User: Which surface of the Burkholderiaceae DUF3331 domain-containing protein does this antibody Fv cover?

Target: MLTEACRSGNATTQAPVVRVVEVSDDHLLVRWVEPGKCHYGEQKWRLGVASRNGYCVLSNRRIGRGEPAYRPTGRPRPRNYVAMIAVTAIEALYMAVARQID

Starting Fv: VH: EVQLLESGGGLEQPGGSLRLSCVVSGFTISDTDSNWVRQAPGKGLEWVAIISPLLKRIYHADSVKGRFTISRDDSKNTLFLQMNNLRAEDTAVYYCTTVLPGKNKLTLSFWGQGTLVTVSS VL: DIVMTQSPLSLPVSPGEPASISCRSTQSLELQGINVLDWYLQKPGQSPQLLIYLASNLASGVPDRFSGSGSGTYFTLKISRVEAEDFGVYYCVQAFDLHKTFGQGTKLEIK

A model of the two together, with the target as the first chain:
């Protein structure tokens, strides 16, 4: 899976655009776009634990240290390695998509 | 036809216990998220608890946490609410309700008729 | 926790008039373009029934005089022409979290 380019320099400070494109049994595929900085088209995120308090980038829900959360993976270490998605946000998204399907 | 039938309500003293049941017919509760929702007389709806076999999660409202326990018996297609250490503010009609994710264009929401719990001296 | 606030709490209307009810949340209910907000109606003496799911989709059997709109933190339910069967208490509810929260309710009543 090709990840893509990350840039340094005078990038914007805009929040990343995050989209979960696939939910699988053991991982997520996540599209991550930081305008002017980084683009990951299908970045694999795996279930782990939060090493610090933080916020879910998908739902903006608080995530406490030690709480289960999805985190980016990859080699070399991705620039967004501190980002987290709450398990509950994925659960809500899964149910919302299931309710929406035509 | 889908039916949800609550039972087990009644009059109890503060500190007492009751066990509510909701017998479901017309679908399998292990396929759905099931909830208890209550409504105090003349008041609005208050969510009490959820059991989600799809997401493998159980949550209780803070107002009942540690006193109430939601559970189910899949072989009897029945949802339960064990209510311990009852308080006057638990007086309400208790509804069981389920959300069945629909296939194509349908989200189905089913509610029982409710069972009254009265907690008074 | 996500707090849901409805306005107005009481809405007197005559049959045939339009009605509009709003609902605000303390945080966004949007997940990837999907707003996880439902509307219920509780008619006098009855259990609640689903009217609108995911902000704008009519539940099965709900007439098209009902509509829902909004996104993020602000949502609206509208009735284009109120019928006698529409009176009762309307609730918005967020399902963004598994531990759901309801608005206070809006009583739609005969003027």
């Amino acid at each position: 899976m090709l990840t893509e380019a990350c840039r340094s320099g005078n990038a914007t400070t805009q929040a990343p655009v995050v989209r979960v494109v696939e939910v699988s049994d053991d991982h997520l595929l996540v599209r991550w776009v930081e305008p002017g900085k980084c683009h990951y088209g299908e970045q694999k995120w795996r279930l782990g634990v939060a090493s610090r308090n933080g916020y879910c980038v998908l739902s903006n829900r608080r995530i406490g240290r030690g709480e289960p959360a999805y985190r980016p993976t990859g080699r070399p270490r991705p620039r967004n390695y501190v980002a987290m998605i709450a398990v509950t946000a994925i659960e809500a998204l899964y149910m919302a998509v299931a309710r929406q399907i035509d | 036809e889908v039916q949800l039938l609550e039972s087990g309500g009644g009059l109890e003293q503060p500190g007492g216990s009751l066990r509510l049941s909701c017998v479901v017919s017309g679908f399998t509760i292990s396929d759905t998220d099931s909830n208890w929702v209550r409504q105090a007389p003349g008041k609005g709806l208050e969510w009490v608890a959820i059991i989600s076999p799809l997401l493998k999660r159980i949550y209780h409202a803070d107002s009942v946490k540690g006193r109430f326990t939601i559970s189910r018996d899949d072989s009897k297609n029945t949802l339960f609410l064990q209510m311990n250490n009852l308080r006057a503010e638990d007086t309400a009609v208790y509804y069981c309700t389920t959300v069945l994710p629909g296939k194509n264009k349908l989200t189905l929401s089913f509610w029982g008729q409710g069972t009254l719990v009265t907690v008074s001296s | 926790d996500i707090v849901m606030t409805q306005s107005p709490l009481s809405l007197p209307v005559s049959p045939g008039e339009p009605a509009s009810i709003s609902c605000r949340s303390t945080q966004s209910l949007e997940l990837q373009g999907i707003n996880v907000l439902d509307w219920y109606l509780q008619k006098p003496g009855q259990s609640p029934q689903l009217l609108i799911y995911l902000a704008s989709n009519l539940a099965s059997g709900v007439p098209d005089r009902f509509s829902g709109s909004g996104s993020g933190t602000y949502f609206t339910l509208k009735i284009s022409r109120v019928e006698a069967e529409d009176f009762g208490v309307y609730y918005c509810v967020q399902a963004f979290d598994l531990h759901k929260t309801f608005g206070q309710g809006t009583k739609l009543e005969i003027k």

Reply: Mainly the C-terminal helix, along with neighbouring loop and strand residues. All structures and effects on binding here are computed predictions, not measurements. Binder residues carry HC or LC for heavy or light chain, and unprefixed residues are the target's. Numbering is sequential along each chain, not an antibody scheme.

User: LC L98 only grazes E91, and LC H99 has no consistent contact. What does LC L98M + H99Y do?

Reply: The modelled interface improves, and this variant becomes the reference, the design that further mutations build on. LC M98 rests against T88 and E91, LC Y99 brushes T88, and HC Y59 also meets T88, although HC R57 loses its salt bridge to E91. Flexible methionine may fit the helix better, but the credit belongs to the pair.

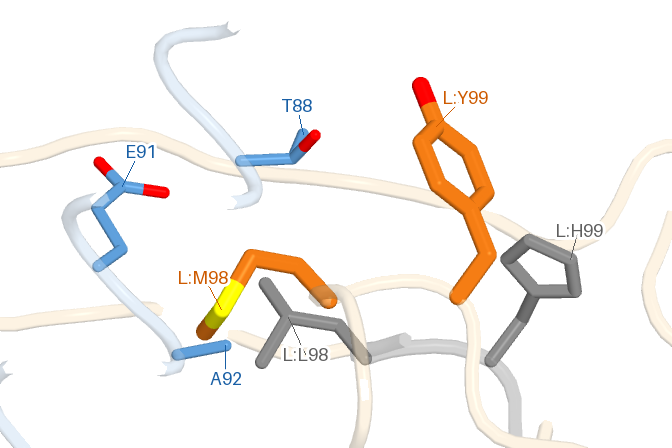
LC L98M + H99Y near T88, E91 and A92, with old side chains gray, new ones orange and target residues blue. Dashes in these pictures mark polar contacts in a single prediction; the text follows the consensus of the predictions, so the two can differ.

User: HC L55 lightly touches Y70, V87 and E91, while HC V99 lies against R99. How does HC L55F + V99A fare?

Reply: It underperforms in silico. HC F55 settles against E91, but HC A99 loses hold of the target. Alanine is probably too short to support the hydrocarbon stretch of R99.

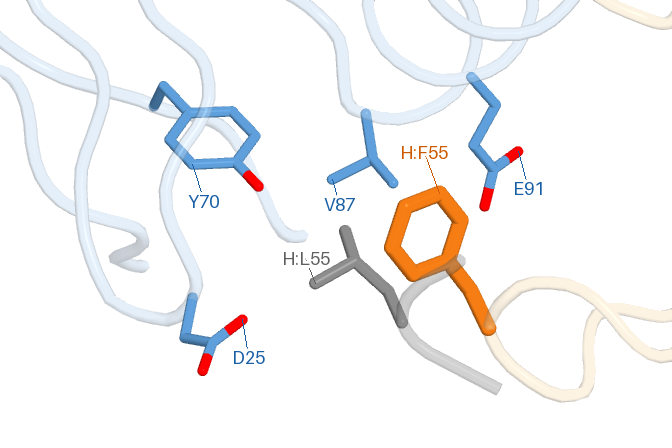
HC L55F with target D25, Y70, V87 and E91.

User: HC L54 contacts E91 and Y94, and LC Y99 brushes T88. What about HC L54P + LC Y99G?

Reply: The modelled interaction gets weaker. Proline keeps only Y94, and glycine makes no lasting contact. Both mutations remove side-chain surface and alter backbone flexibility, either of which could explain the loss.

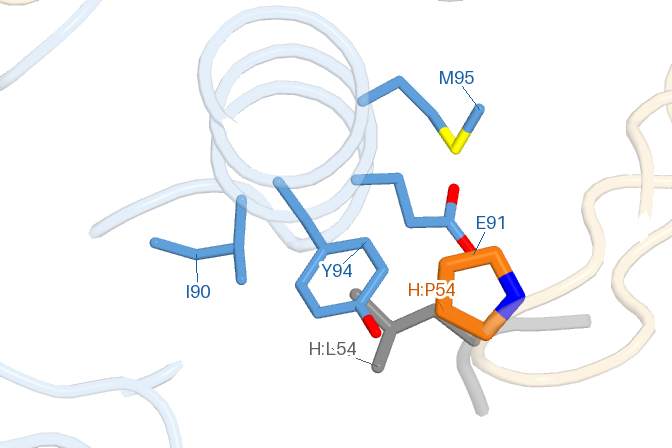
HC L54P with target I90, E91, Y94 and M95.

User: LC I34 covers A96, V97 and Q100, and LC D97 forms a salt bridge with R61. And LC I34Y + D97E?

Reply: The modelled interface deteriorates. LC E97 retains the bridge, while LC Y34 trades Q100 for L93 and the binder shifts. The larger ring may not fit where isoleucine sits, though the longer acid could also contribute.

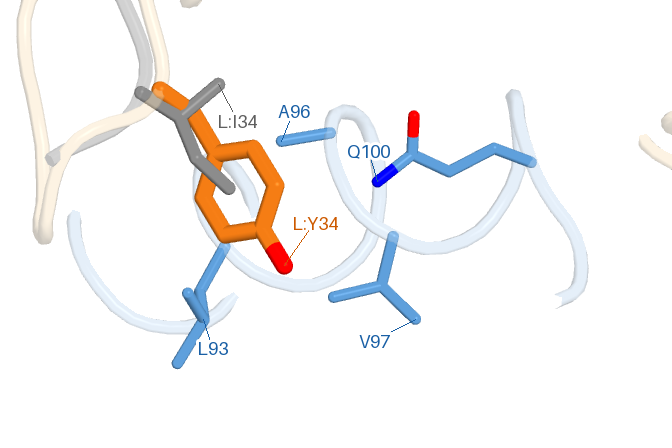
LC I34Y with target L93, A96, V97 and Q100.

User: HC T32P + LC D97Y changes that same partner of R61, plus a threonine with no stable contact. What happens?

Reply: This variant underperforms the reference in silico. HC P32 stays off the target, and LC Y97 lies against T88 instead of R61. Losing the charge pair is a plausible cost.

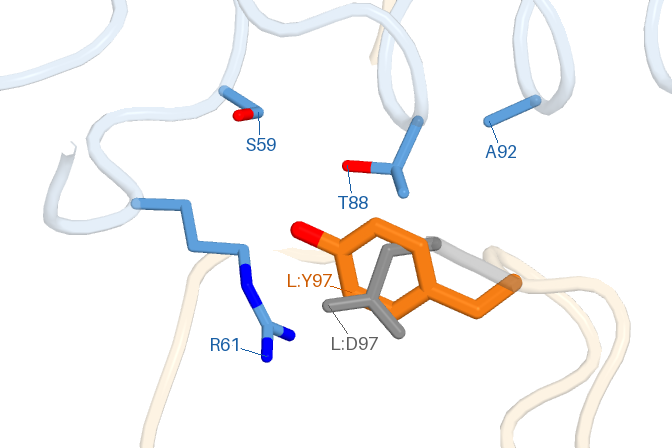
LC D97Y with target S59, R61, T88 and A92.

User: HC K105 meets D102, and LC L31 nestles among L58, A92 and L93. What comes of HC K105Y + LC L31M?

Reply: The modelled interaction gets much weaker. The binder repositions, with HC Y105 on M95 and R99 and LC M31 no longer reaching L58. Removing a positive charge near acidic D102 may hurt, as may loosening the leucine's hydrophobic fit.

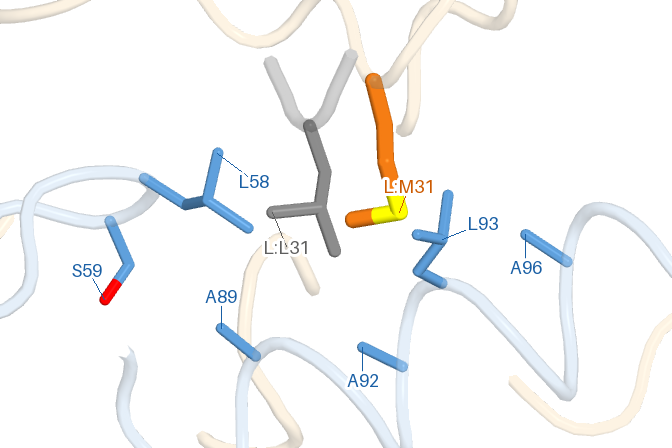
LC L31M with target L58, S59, A89, A92, L93 and A96.

User: And HC K105E + LC D97G, replacing the residues that face D102 and R61?

Reply: The modelled interface deteriorates sharply. HC E105 disengages, and LC G97 merely skims A92. Glutamate is probably repelled by D102, while glycine cannot pair with R61, so charge complementarity may suffer at both sites.

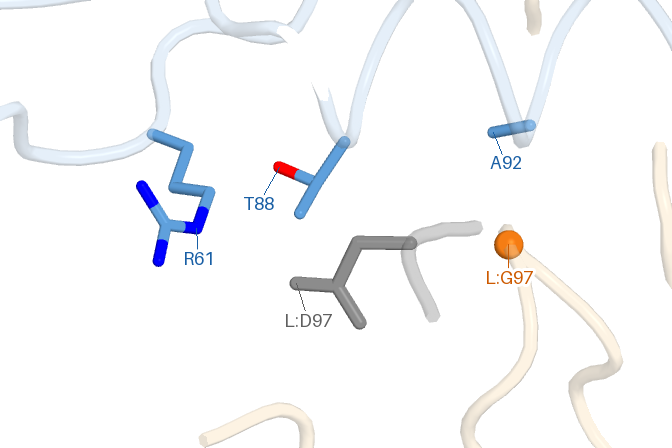
LC D97G with target R61, T88 and A92.

User: LC F96 leans on S59, and LC Y99 lightly touches T88. How does LC F96Y + Y99S compare?

Reply: In silico, it underperforms. LC Y96 adds a hydrogen bond to the S59 backbone, but LC Q27 loses its own bond there, and LC S99 has no regular partner. The new bond may simply replace another, leaving nothing to offset the missing ring at LC 99.

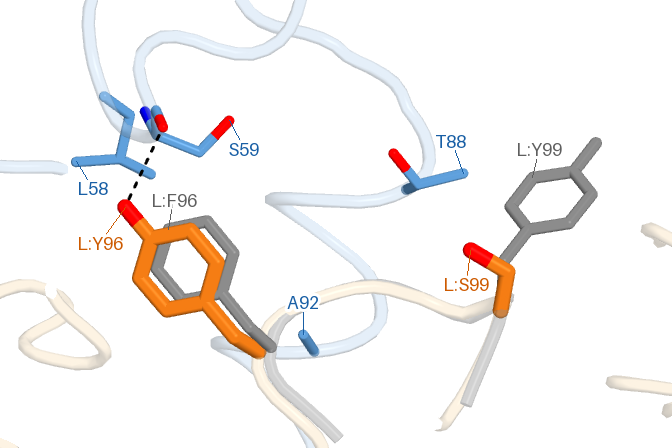
LC F96Y + Y99S with target L58, S59, T88 and A92.

User: HC T107 rests on R99. What does HC T107S + LC F96V do, also replacing the ring against S59?

Reply: The modelled interface is essentially unchanged. HC S107 makes no persistent contact here, and LC V96 only grazes S59, A89 and A92. This suggests that neither original contact is essential.

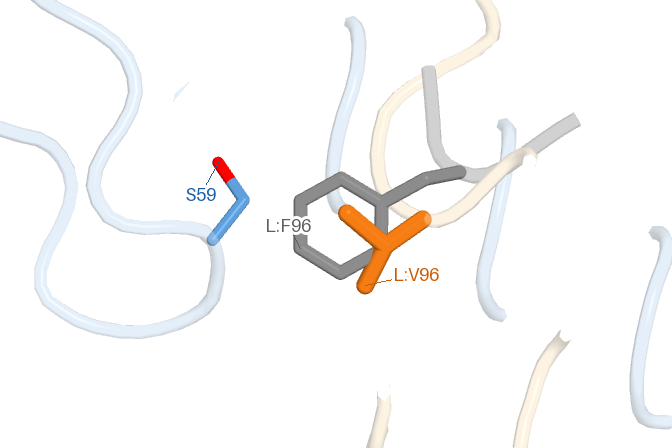
LC F96V with target S59.

User: HC D33 just reaches M95, and LC D97 pairs with R61. What about HC D33G + LC D97R?

Reply: The result is a weaker modelled interaction. HC G33 still skims M95, and LC R97 lies against R61 without a salt bridge. Placing like charges together is a likely penalty.

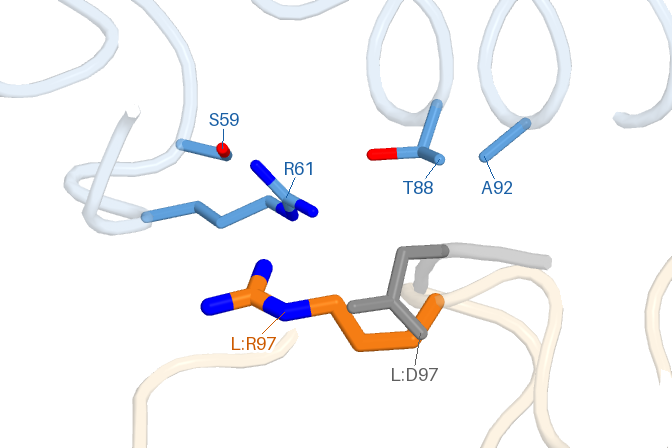
LC D97R with target S59, R61, T88 and A92.

User: LC L54 sits against R99 and Q100, and LC M98 against T88 and E91. How does LC L54Y + M98V turn out?

Reply: It underperforms by a wide margin in silico. The binder moves, leaving LC Y54 faintly touching A92 and LC V98 brushing R61 and T88. The salt bridge from LC D38 to R99 also disappears. Added bulk at one end of the helix and reduced reach at the other may together unseat the Fv.

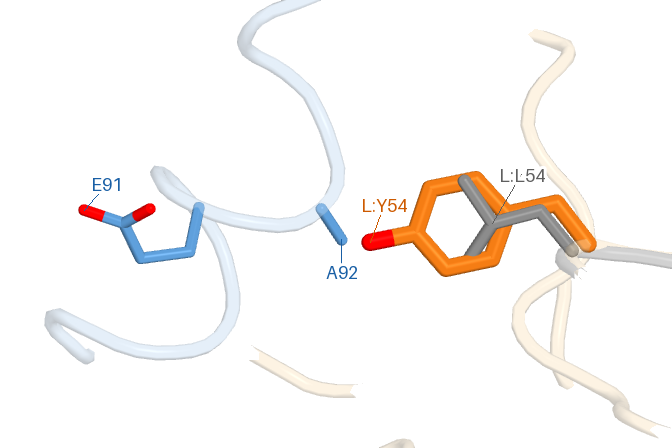
LC L54Y with target E91 and A92, the old binder laid onto the new pose.

User: HC L106 has no consistent contact, and HC T107 lies on R99. What follows from HC L106D + T107S?

Reply: The modelled interaction gets stronger, making this the new reference. HC S107 both touches and hydrogen-bonds to R99, HC P53 meets Y94, and the HC L55 backbone bonds to E91. HC D106 stays off the target, so contacts do not explain its role. Since the same serine lacks that hydrogen bond when paired with LC F96V, the aspartate may help position the loop.

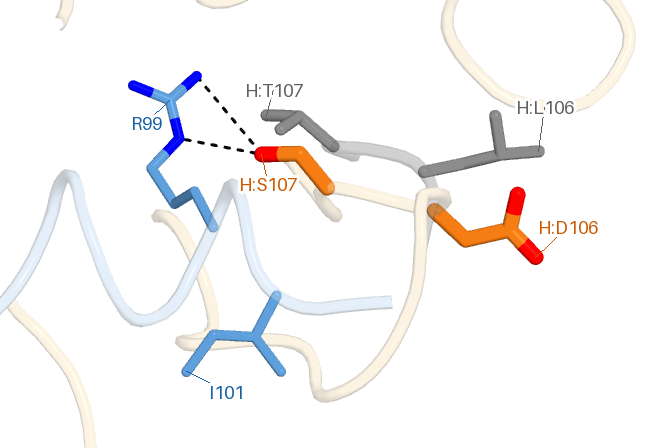
HC L106D + T107S with target R99 and I101.

User: HC P53 now contacts Y94 and M95, and HC L55 engages E91. What about HC P53Q + L55F?

Reply: It performs about level with the reference in silico. HC F55 spreads across Y70, V87, I90 and E91, but HC Q53 keeps only M95, and HC K105 leaves D102. Gains and losses may cancel.

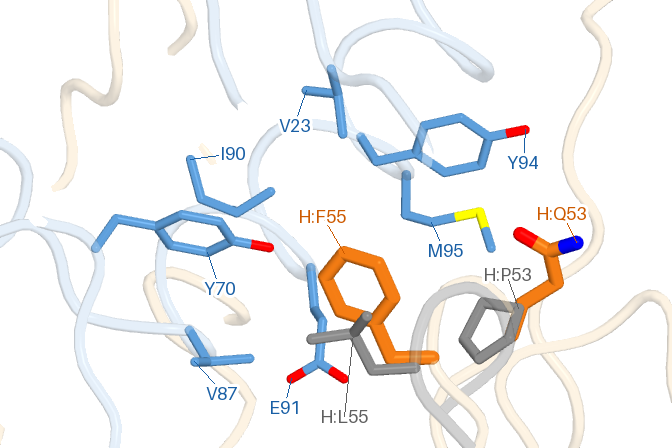
HC P53Q + L55F with target V23, Y70, V87, I90, E91, Y94 and M95.

User: HC V99 touches M95 and R99, and HC P101 touches M95. And HC V99I + P101V?

Reply: The modelled interaction holds steady. HC I99 retains R99, while HC V101 lies on A98 and R99. Unlike alanine at HC 99, these side chains seem large enough to maintain a nonpolar surface against the helix.

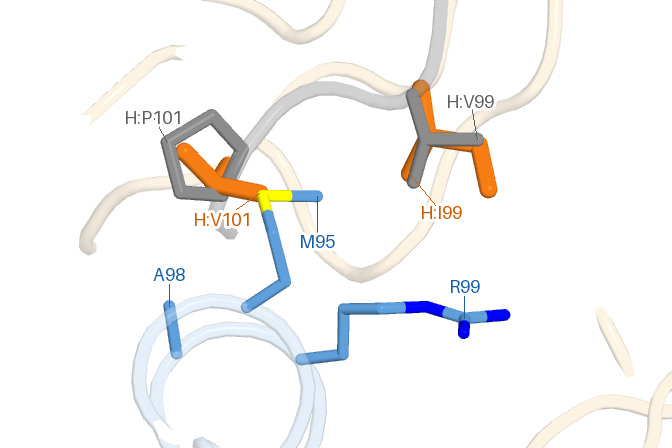
HC V99I + P101V with target M95, A98 and R99.

User: HC P53Q + LC F96V replaces the proline on Y94 and M95 and the ring on S59. How does it do?

Reply: There is little change in the modelled interface. HC Q53 keeps M95, and LC V96 skims S59, A89 and A92. HC S52 and HC L54 gain contact with E91, perhaps compensating for its lost bond to the HC L55 backbone.

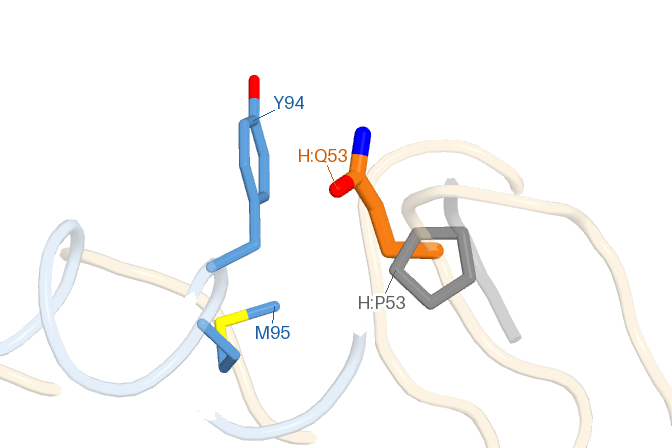
HC P53Q with target Y94 and M95.

User: Which design comes out best overall?

Reply: The one carrying LC L98M + H99Y and HC L106D + T107S, which far outperforms the starting Fv in silico and has a confidently predicted interface.

Final Fv: VH: EVQLLESGGGLEQPGGSLRLSCVVSGFTISDTDSNWVRQAPGKGLEWVAIISPLLKRIYHADSVKGRFTISRDDSKNTLFLQMNNLRAEDTAVYYCTTVLPGKNKDSLSFWGQGTLVTVSS VL: DIVMTQSPLSLPVSPGEPASISCRSTQSLELQGINVLDWYLQKPGQSPQLLIYLASNLASGVPDRFSGSGSGTYFTLKISRVEAEDFGVYYCVQAFDMYKTFGQGTKLEIK

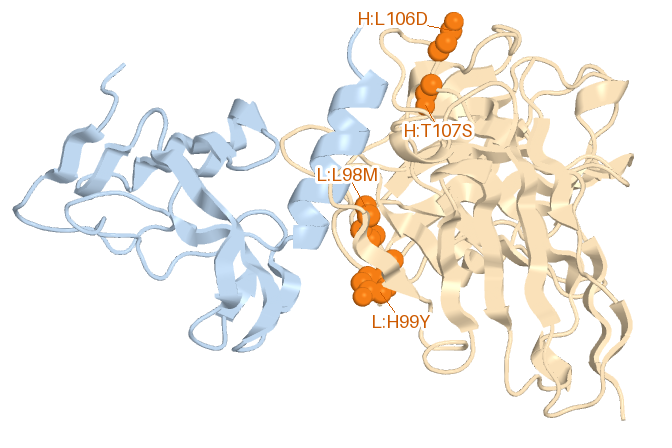
The final complex, with the target pale blue, the binder pale orange and side chains that differ from the start as orange spheres.

User: What does this target want from a binder?

Reply: The predictions favor moderately sized nonpolar side chains along the helix, with polar partners for the target's charges. LC M98 covers T88, E91 and A92, LC L31 spans L58 and the helix, and LC I34 and LC L54 cover its far end. HC P53, HC L54 and HC P101 cover Y94 and M95.

R99 is held by acidic LC D38, a hydrogen bond from HC S107 and valine or isoleucine at HC 99. E91 takes hydrogen bonds from HC S52, HC Y59 and the HC L55 backbone. The predictions also favor aspartate at LC 97 and tyrosine at LC 99 beside R61, and lysine at HC 105 near D102. HC 53, HC 101 and LC 96 tolerate some change.

They disfavor variants that replace those charged partners of R61 and D102, shrink HC 99, LC 98 or LC 99, or put tyrosine at LC 34 or LC 54. Because every mutation comes paired with another, these single-position preferences remain inferences.